The target was acylphosphatase from Plasmodium.

Target sequence: MHIRPYISSFLLFPQTKLWSNNNFLKGFCNSSKMIYSFDFEVFGKVQGVFFRKYTKLEADKLNIRGYVQNTDRNTVVVRAESNNKESLEQFKNFLTRIGSPSSRIDKCVVTNSQIVDTYSSNDFFIKR

Starting antibody Fv, numbered sequentially along each chain: VH: EVQLVQSGAEVKKPGSSVKVSCKASGGTFSRPEYSWVRQAPGQGLEWMGAIIPYLDYQNYAQKFQGRVTITADESTSTAYMELSSLRSEDTAVYYCARLDYGGTALGYWGQGTLVTVSS VL: NFMLTQPHSVSESPGKTVTISCTRSSGSIGSSSVQWYQQRPGSAPTTVIYENNKRPSGVPDRFSGSIDSSSNSASLTISGLKTEDEADYYCQSYDDILYAWVFGGGTKLTVL

In silico complex, binder last:
């Protein structure tokens, strides 16, 4: 099994800074909204403890789109997409430290991190 | 130790409403799910709905949708169930219960509140 | 949208073994864990089995739970019956589509 390093923040998001003699391009780039997309795998006692239900409810509260799914290896995988970095940090904290009341989170691995042009779904859903 | 203490018995007329309280102590109030379950005389247990206080998330059984309202007051660690448009069939003991045991079972129950709807 | 069906009553003599069934009407019994509650007259229910076959602390090991995929059912088995086991017993499971708890109709156990 290849384990990727854990990242406690989203500071690895690419930020495009355009320098020019024209402030128009700088202002234009600063006003663009990026959609940040993360995939997570959560290890521990995370199946049969309502982890997916609490994950969906947390995501809905934070206006995060994506999905949560049980795997056949007793883990939970999550996709989280948002243009709001603070919401994604709160959601990562939920997946890493909080979970559902009866869960035990042993680790949470970021398995993919990217900037996308469009959301992959219109809501956050439990993927069967 | 978690304890759930409910308000006292009530006698109601048809068409009125009842609001039953459930004060929790001995643990974290905001994160567990709390359910309301009723039992008519000589009948079985019937799940009515639930709340997760910190999310302000409620879900109701289809049978009670539109008549039941479940709320929580975090400052007093108290959950509430209000049932409106009461009928004689609503005569029952009303229980609050808190999820426990790996998140699968209602592990803590209140003592029950008898609501009698006399026609 | 599923129902859990239990026998209305069962009876057995002290020292014997009884099994109470809980049959799921649609979808797999294995889709969610099954819980069992004991309720004595005038009292709130108490948990005797959770997560199909686990006992809370303080519940005697003569209480056991099982799942049978072929009959789409769960069972509560009580061995070495005592008069104190006389109670109503409810199975319960979760509908993960409706986010709703479902109780069986209940079984009155009489110890003769």
């Amino acid at each position: 099994m290849h384990i990727r390093p854990y990242i406690s923040s989203f500071l690895l998001f690419p930020q495009t800074k355009l320098w020019s003699n024209n402030n128009f391009l700088k202002g234009f780039c600063n006003s663009s909204k990026m959609i940040y997309s993360f995939d997570f795998e959560v290890f521990g006692k995370v199946q049969g403890v309502f982890f997916r239900k609490y994950t969906k409810l947390e995501a809905d509260k934070l206006n995060i789109r994506g999905y949560v799914q049980n795997t056949d290896r007793n883990t939970v995988v999550v996709r989280a997409e948002s243009n709001n970095k603070e919401s994604l940090e709160q959601f990562k904290n939920f997946l890493t430290r909080i979970g559902s009341p009866s869960s035990r989170i042993d680790k949470c691995v970021v398995t993919n991190s990217q900037i996308v042009d469009t959301y992959s779904s219109n809501d956050f859903f439990i993927k069967r | 130790e978690v304890q759930l203490v409910q308000s006292g018995a009530e006698v109601k007329k048809p068409g009125s409403s009842v609001k039953v309280s459930c004060k929790a102590s001995g643990g974290t109030f905001s994160r567990p799910e709390y359910s309301w379950v009723r039992q008519a005389p000589g009948q079985g247990l019937e799940w009515m709905g639930a709340i997760i206080p910190y999310l302000d998330y409620q879900n109701y059984a289809q049978k009670f949708q539109g008549r039941v309202t479940i709320t929580a007051d975090e400052s007093t660690s108290t959950a509430y169930m209000e049932l409106s448009s009461l009928r004689s069939e609503d005569t029952a003991v009303y229980y609050c219960a808190r999820l426990d045991y790996g998140g699968t079972a209602l592990g803590y129950w209140g003592q029950g509140t008898l609501v009698t709807v006399s026609s | 949208n599923f129902m859990l069906t239990q026998p209305h009553s069962v009876s057995e003599s002290p020292g014997k073994t009884v099994t109470i069934s809980c049959t799921r009407s649609s979808g797999s019994i294995g889709s969610s864990s099954v819980q069992w509650y004991q309720q004595r007259p005038g009292s709130a229910p108490t948990t005797v089995i959770y997560e199909n076959n686990k006992r809370p602390s303080g519940v005697p090991d003569r209480f056991s739970g099982s799942i049978d995929s072929s009959s789409n059912s769960a069972s509560l088995t009580i061995s070495g019956l005592k008069t104190e086991d006389e109670a109503d017993y409810y199975c319960q499971s979760y509908d993960d589509i409706l986010y709703a708890w479902v109780f069986g109709g209940g079984t009155k156990l009489t110890v003769l």

Every structure and every effect on binding described here was computed, and none was measured.

The first variant, VH T104L, was predicted to bind about as tightly as the starting design. In CDR-H3, VH Thr104 only grazed target Gly48, whereas leucine lay against target Gly48, Val49 and Phe50, and VH Leu99 also met that phenylalanine. The extra nonpolar contact brought no evident benefit, so the starting sequence remained the working design.

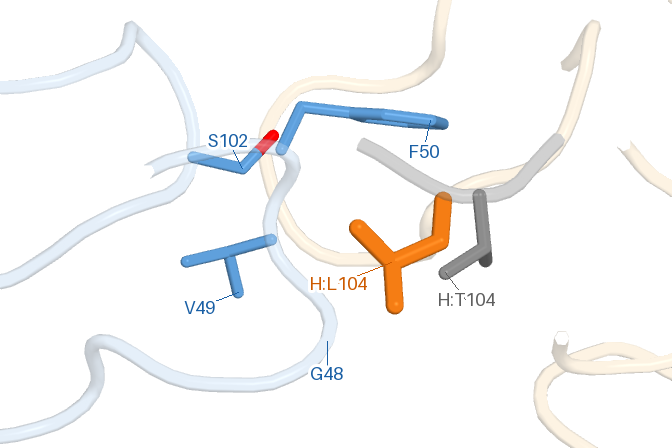
VH T104L, with the old side chain in gray, the new one in orange and target Gly48, Val49, Phe50 and Ser102 in blue. These views use one predicted model apiece and draw its polar contacts as dashes; some don't hold up in repeat predictions, and the text doesn't count them.

The paired changes VH L55V/VL Y99D were predicted to be damaging. VH Leu55 in CDR-H2 had rested on target Leu57, and VL Tyr99 in CDR-L3 on target Ile126. Shortening one side chain and putting a charge on the other may have spoiled these hydrophobic contacts, but the variant could not be placed reliably on the target, and neither change could be blamed alone. Both were dropped.

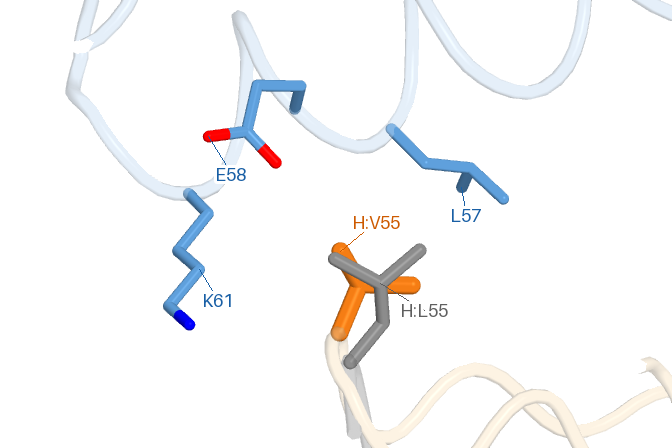
VH L55V beside target Leu57, Glu58 and Lys61.

With VH L55K, the antibody was predicted to bind more weakly. Lysine offered a flexible, charged side chain where leucine had met target Leu57, probably a poor match for that nonpolar spot on the helix. No dependable model of the complex emerged to confirm this, and leucine stayed.

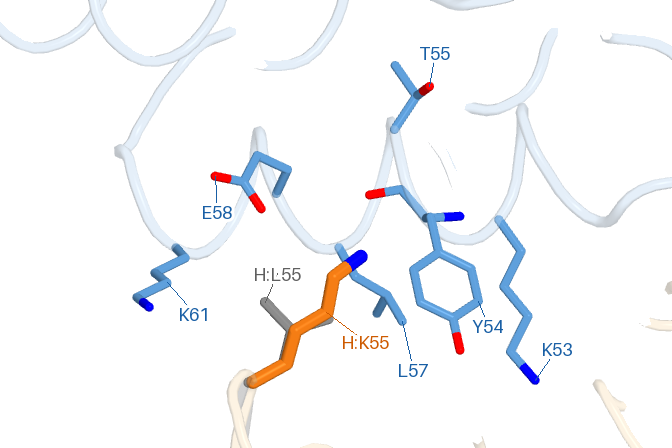
VH L55K laid onto the working design's pose, near target Tyr54, Leu57, Glu58 and Lys61.

VL Y99G was predicted to be damaging and was set aside. Glycine removed the ring that had leaned on target Ile126, and it may also have loosened CDR-L3. The variant's binding geometry was uncertain, so both explanations remained inferences.

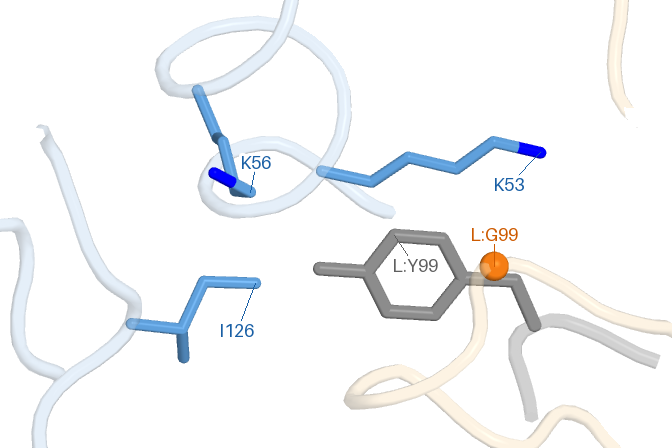
VL Y99G with target Lys53, Lys56 and Ile126.

VH R31G/G103D was predicted to bind more weakly. In CDR-H1, VH Arg31 had hydrogen-bonded through its backbone to target Tyr54 and through its side chain to the backbone of target Gly99. In CDR-H3, the backbone of VH Gly103 had bonded to target Ser102. Losing the arginine or crowding the glycine's site with aspartate could each have mattered, but the changes were not separated and the new contacts were unclear. Neither was kept.

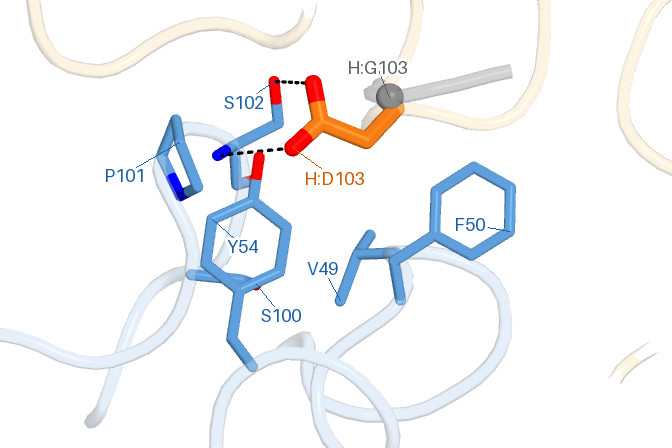
VH G103D among target Val49, Phe50, Tyr54, Pro101 and Ser102.

The variant carrying VL S33Y was predicted to bind more tightly. VL Ser33 in CDR-L1 had made no consistent contact, while the longer tyrosine reached target Gly48. Glycine leaves its backbone exposed, and covering that surface with a ring plausibly explained the gain. Elsewhere, VH Tyr57 picked up contact with target Lys53. This variant became the working design.

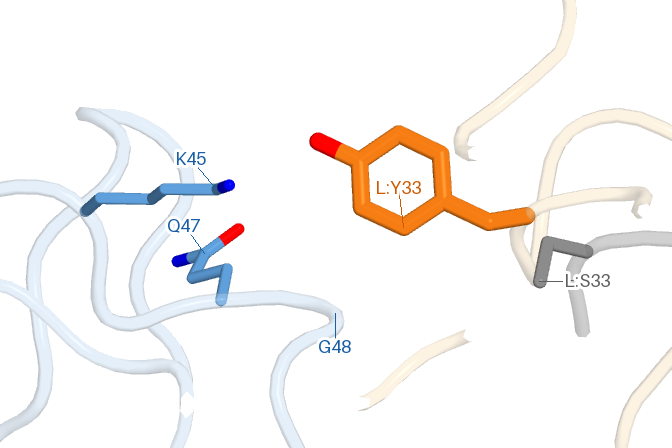
VL S33Y next to target Lys45, Gln47 and Gly48.

VH I52Y, in CDR-H2, was predicted to weaken binding. VH Ile52 had sat against target Tyr54. Tyrosine kept that contact, extended to target Ser100 and Pro101, and hydrogen-bonded to the backbone of target Gly99. However, the antibody shifted. VH Glu33 and VH Tyr54 found new contacts, but hydrogen bonds were lost from VH Arg31 to target Tyr54 and from VH Tyr54 to target Glu58 and Lys61. Making room for the ring apparently cost more along the helix than it gained, and isoleucine was retained.

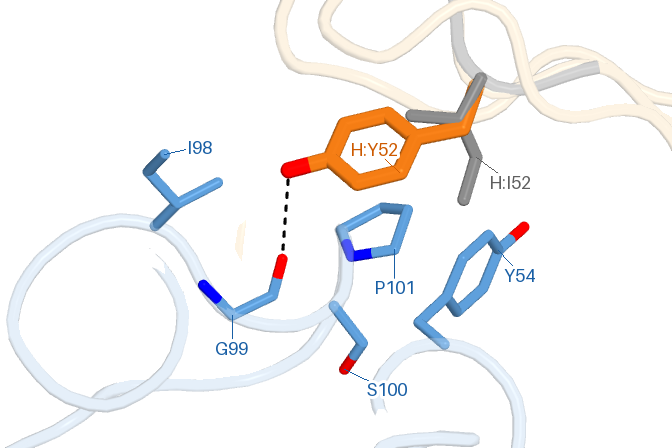
VH I52Y, with the earlier binder laid onto the new pose, near target Tyr54, Gly99, Ser100 and Pro101.

The prediction for VH Y57D was much weaker binding. This CDR-H2 tyrosine had lain across target Lys53 and Leu57. Although aspartate might seem a natural partner for lysine, it offers little surface for leucine or for the lysine's hydrocarbon stem. Lost packing was therefore a likely cause, though the variant had no trustworthy bound structure. The change was discarded.

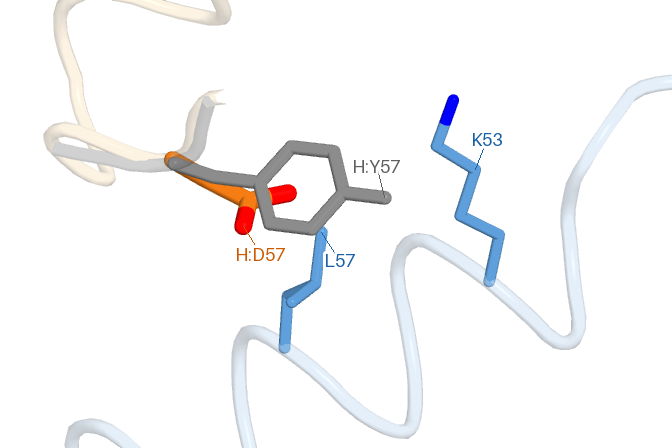
VH Y57D laid onto the working design's pose, with target Lys53 and Leu57.

VH I52F was predicted to be damaging. Phenylalanine preserved the isoleucine's contact with target Tyr54 and added target Pro101, while VH Arg31 and VH Glu33 made new interactions. Yet the same hydrogen bonds to target Tyr54, Glu58 and Lys61 disappeared as with tyrosine. That pointed to the ring's bulk, more than the hydroxyl, as the problem, and VH Ile52 stayed.

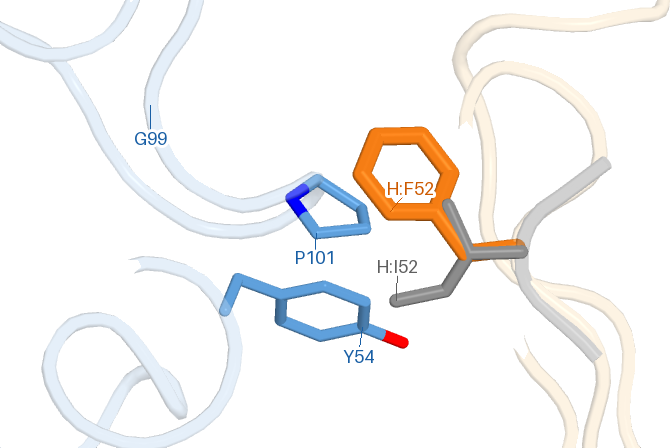
VH I52F, with the earlier binder laid onto the new pose, beside target Tyr54, Gly99 and Pro101.

With VH L55F, the antibody was predicted to bind much more tightly. Leucine had touched only target Leu57, but phenylalanine spread over target Tyr54, Leu57, Glu58 and Lys61, on successive turns of the helix. VH Arg31 gained a salt bridge to target Glu58, and VH Tyr54 settled against target Lys61 while giving up its hydrogen bond to that glutamate. VL Tyr99 lost touch with target Ile126. A broad nonpolar ring seemed to fit this helical face as leucine, valine and lysine had not. The change joined VL S33Y in the working design.

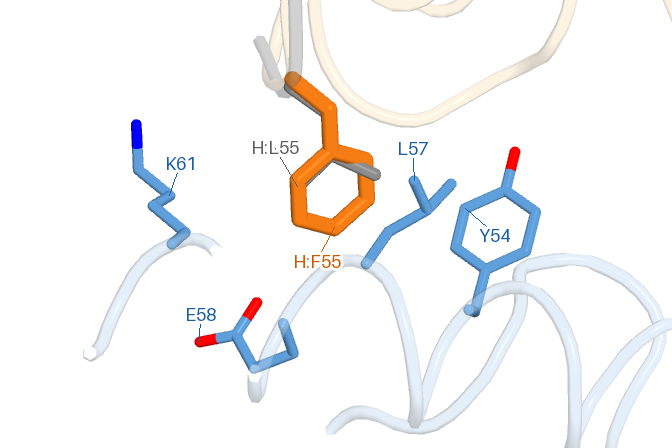
VH L55F with target Tyr54, Leu57, Glu58 and Lys61.

The VH Y57M variant was predicted to bind more weakly and was not carried forward. Methionine touched target Lys53 and Leu57 just as tyrosine had, so the contacts did not explain the result. A rigid, flat ring may simply have suited the site better than a flexible chain.

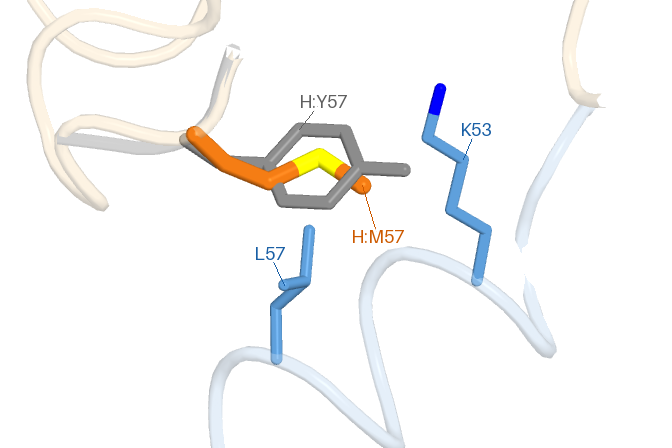
VH Y57M beside target Lys53 and Leu57.

VH T104P was predicted to be tolerated, leaving binding essentially unchanged. In the working design, VH Thr104 now lay against target Val49 and Phe50, and proline kept only the latter. The backbone of VH Asp100 gained a hydrogen bond to target Ser102, while a bond between the backbones of VH Gly102 and target Pro101 was lost. These adjustments may have cancelled out, and threonine remained.

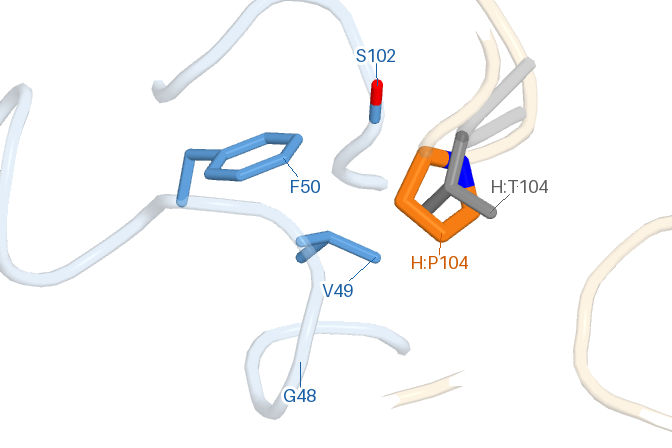
VH T104P near target Gly48, Val49, Phe50 and Ser102.

VH F55N was predicted to be severely damaging. Small, polar asparagine probably could not replace the ring that had covered target Tyr54, Leu57, Glu58 and Lys61, although the modelled complex was too uncertain to show its contacts. The working design kept phenylalanine.

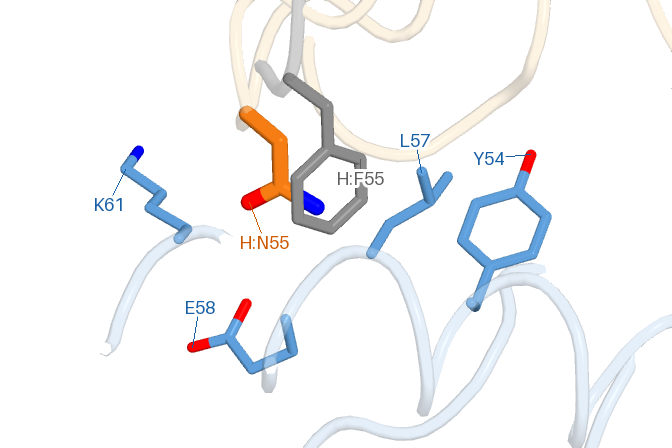
VH F55N beside target Tyr54, Leu57, Glu58 and Lys61.

Together, VH Y101G/VL Y99W were predicted to be advantageous. VH residue 101, in CDR-H3, only brushed target Pro101 as either tyrosine or glycine, and neighbouring VH Gly102 lost its backbone bond to that proline. VL Tyr99 had by then been resting on target Lys53, whereas tryptophan spanned target Lys53, Leu57 and Ile126. The larger ring offered a plausible explanation, but neither change was tested alone, so the gain belonged to the pair. Both were kept.

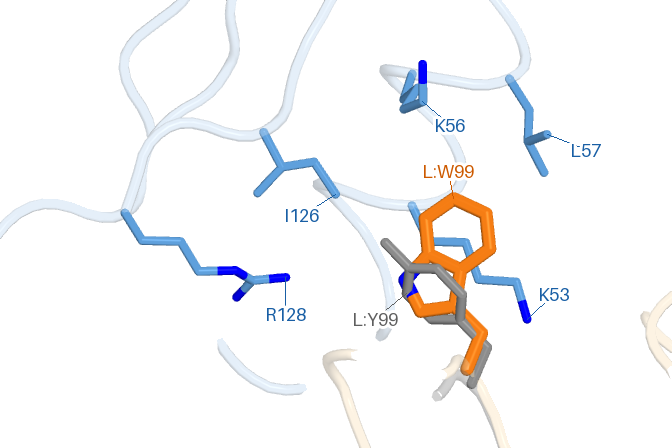
VL Y99W with target Lys53, Lys56, Leu57, Ile126 and Arg128.

The best design overall carried VH L55F/Y101G and VL S33Y/Y99W. It was predicted to bind much more tightly than the starting design, with a confidently modelled interface.

Final sequence: VH: EVQLVQSGAEVKKPGSSVKVSCKASGGTFSRPEYSWVRQAPGQGLEWMGAIIPYFDYQNYAQKFQGRVTITADESTSTAYMELSSLRSEDTAVYYCARLDGGGTALGYWGQGTLVTVSS VL: NFMLTQPHSVSESPGKTVTISCTRSSGSIGSSYVQWYQQRPGSAPTTVIYENNKRPSGVPDRFSGSIDSSSNSASLTISGLKTEDEADYYCQSYDDILWAWVFGGGTKLTVL

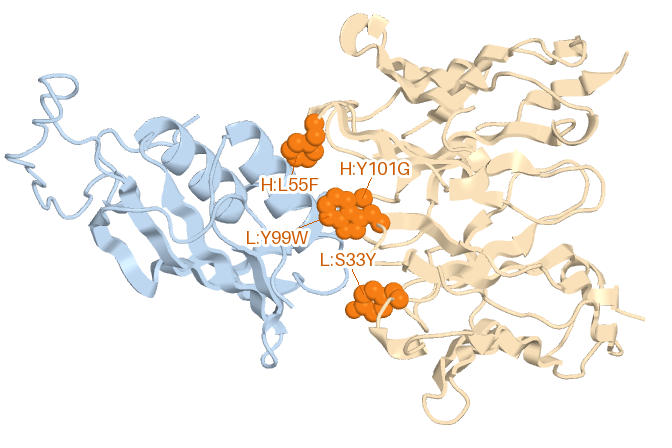
The whole final complex, with the target in pale blue, the antibody in pale orange and the side chains that differ from the start as orange spheres.

On this target, the predictions favored aromatic side chains along the helical face from target Lys53 to Lys61. Phenylalanine at VH 55 and tyrosine at VH 57 had the clearest support. Tryptophan at VL 99 linked that face to target Ile126, though it was assessed only alongside VH Gly101. Away from the helix, tyrosine was preferred to serine at VL 33, where it reached target Gly48.

In the final model, VH Leu99, VH Thr104, VL Tyr94 and VL Trp101 surrounded target Phe50. Salt bridges joined VH Arg31 to target Glu58, VH Glu33 to target Lys53, VL Glu51 to target Lys45, and VL Asp96 to target Arg52 and Arg128. These pairings suggested keeping complementary charges, although none was tested by itself.

The predictions argued against small polar or charged replacements at VH 55 and VH 57, methionine at VH 57, and removal of the ring at VL 99. Added bulk was not favored everywhere: isoleucine at VH 52 outdid both rings tried there, and leucine or proline at VH 104 offered no evident advantage over threonine.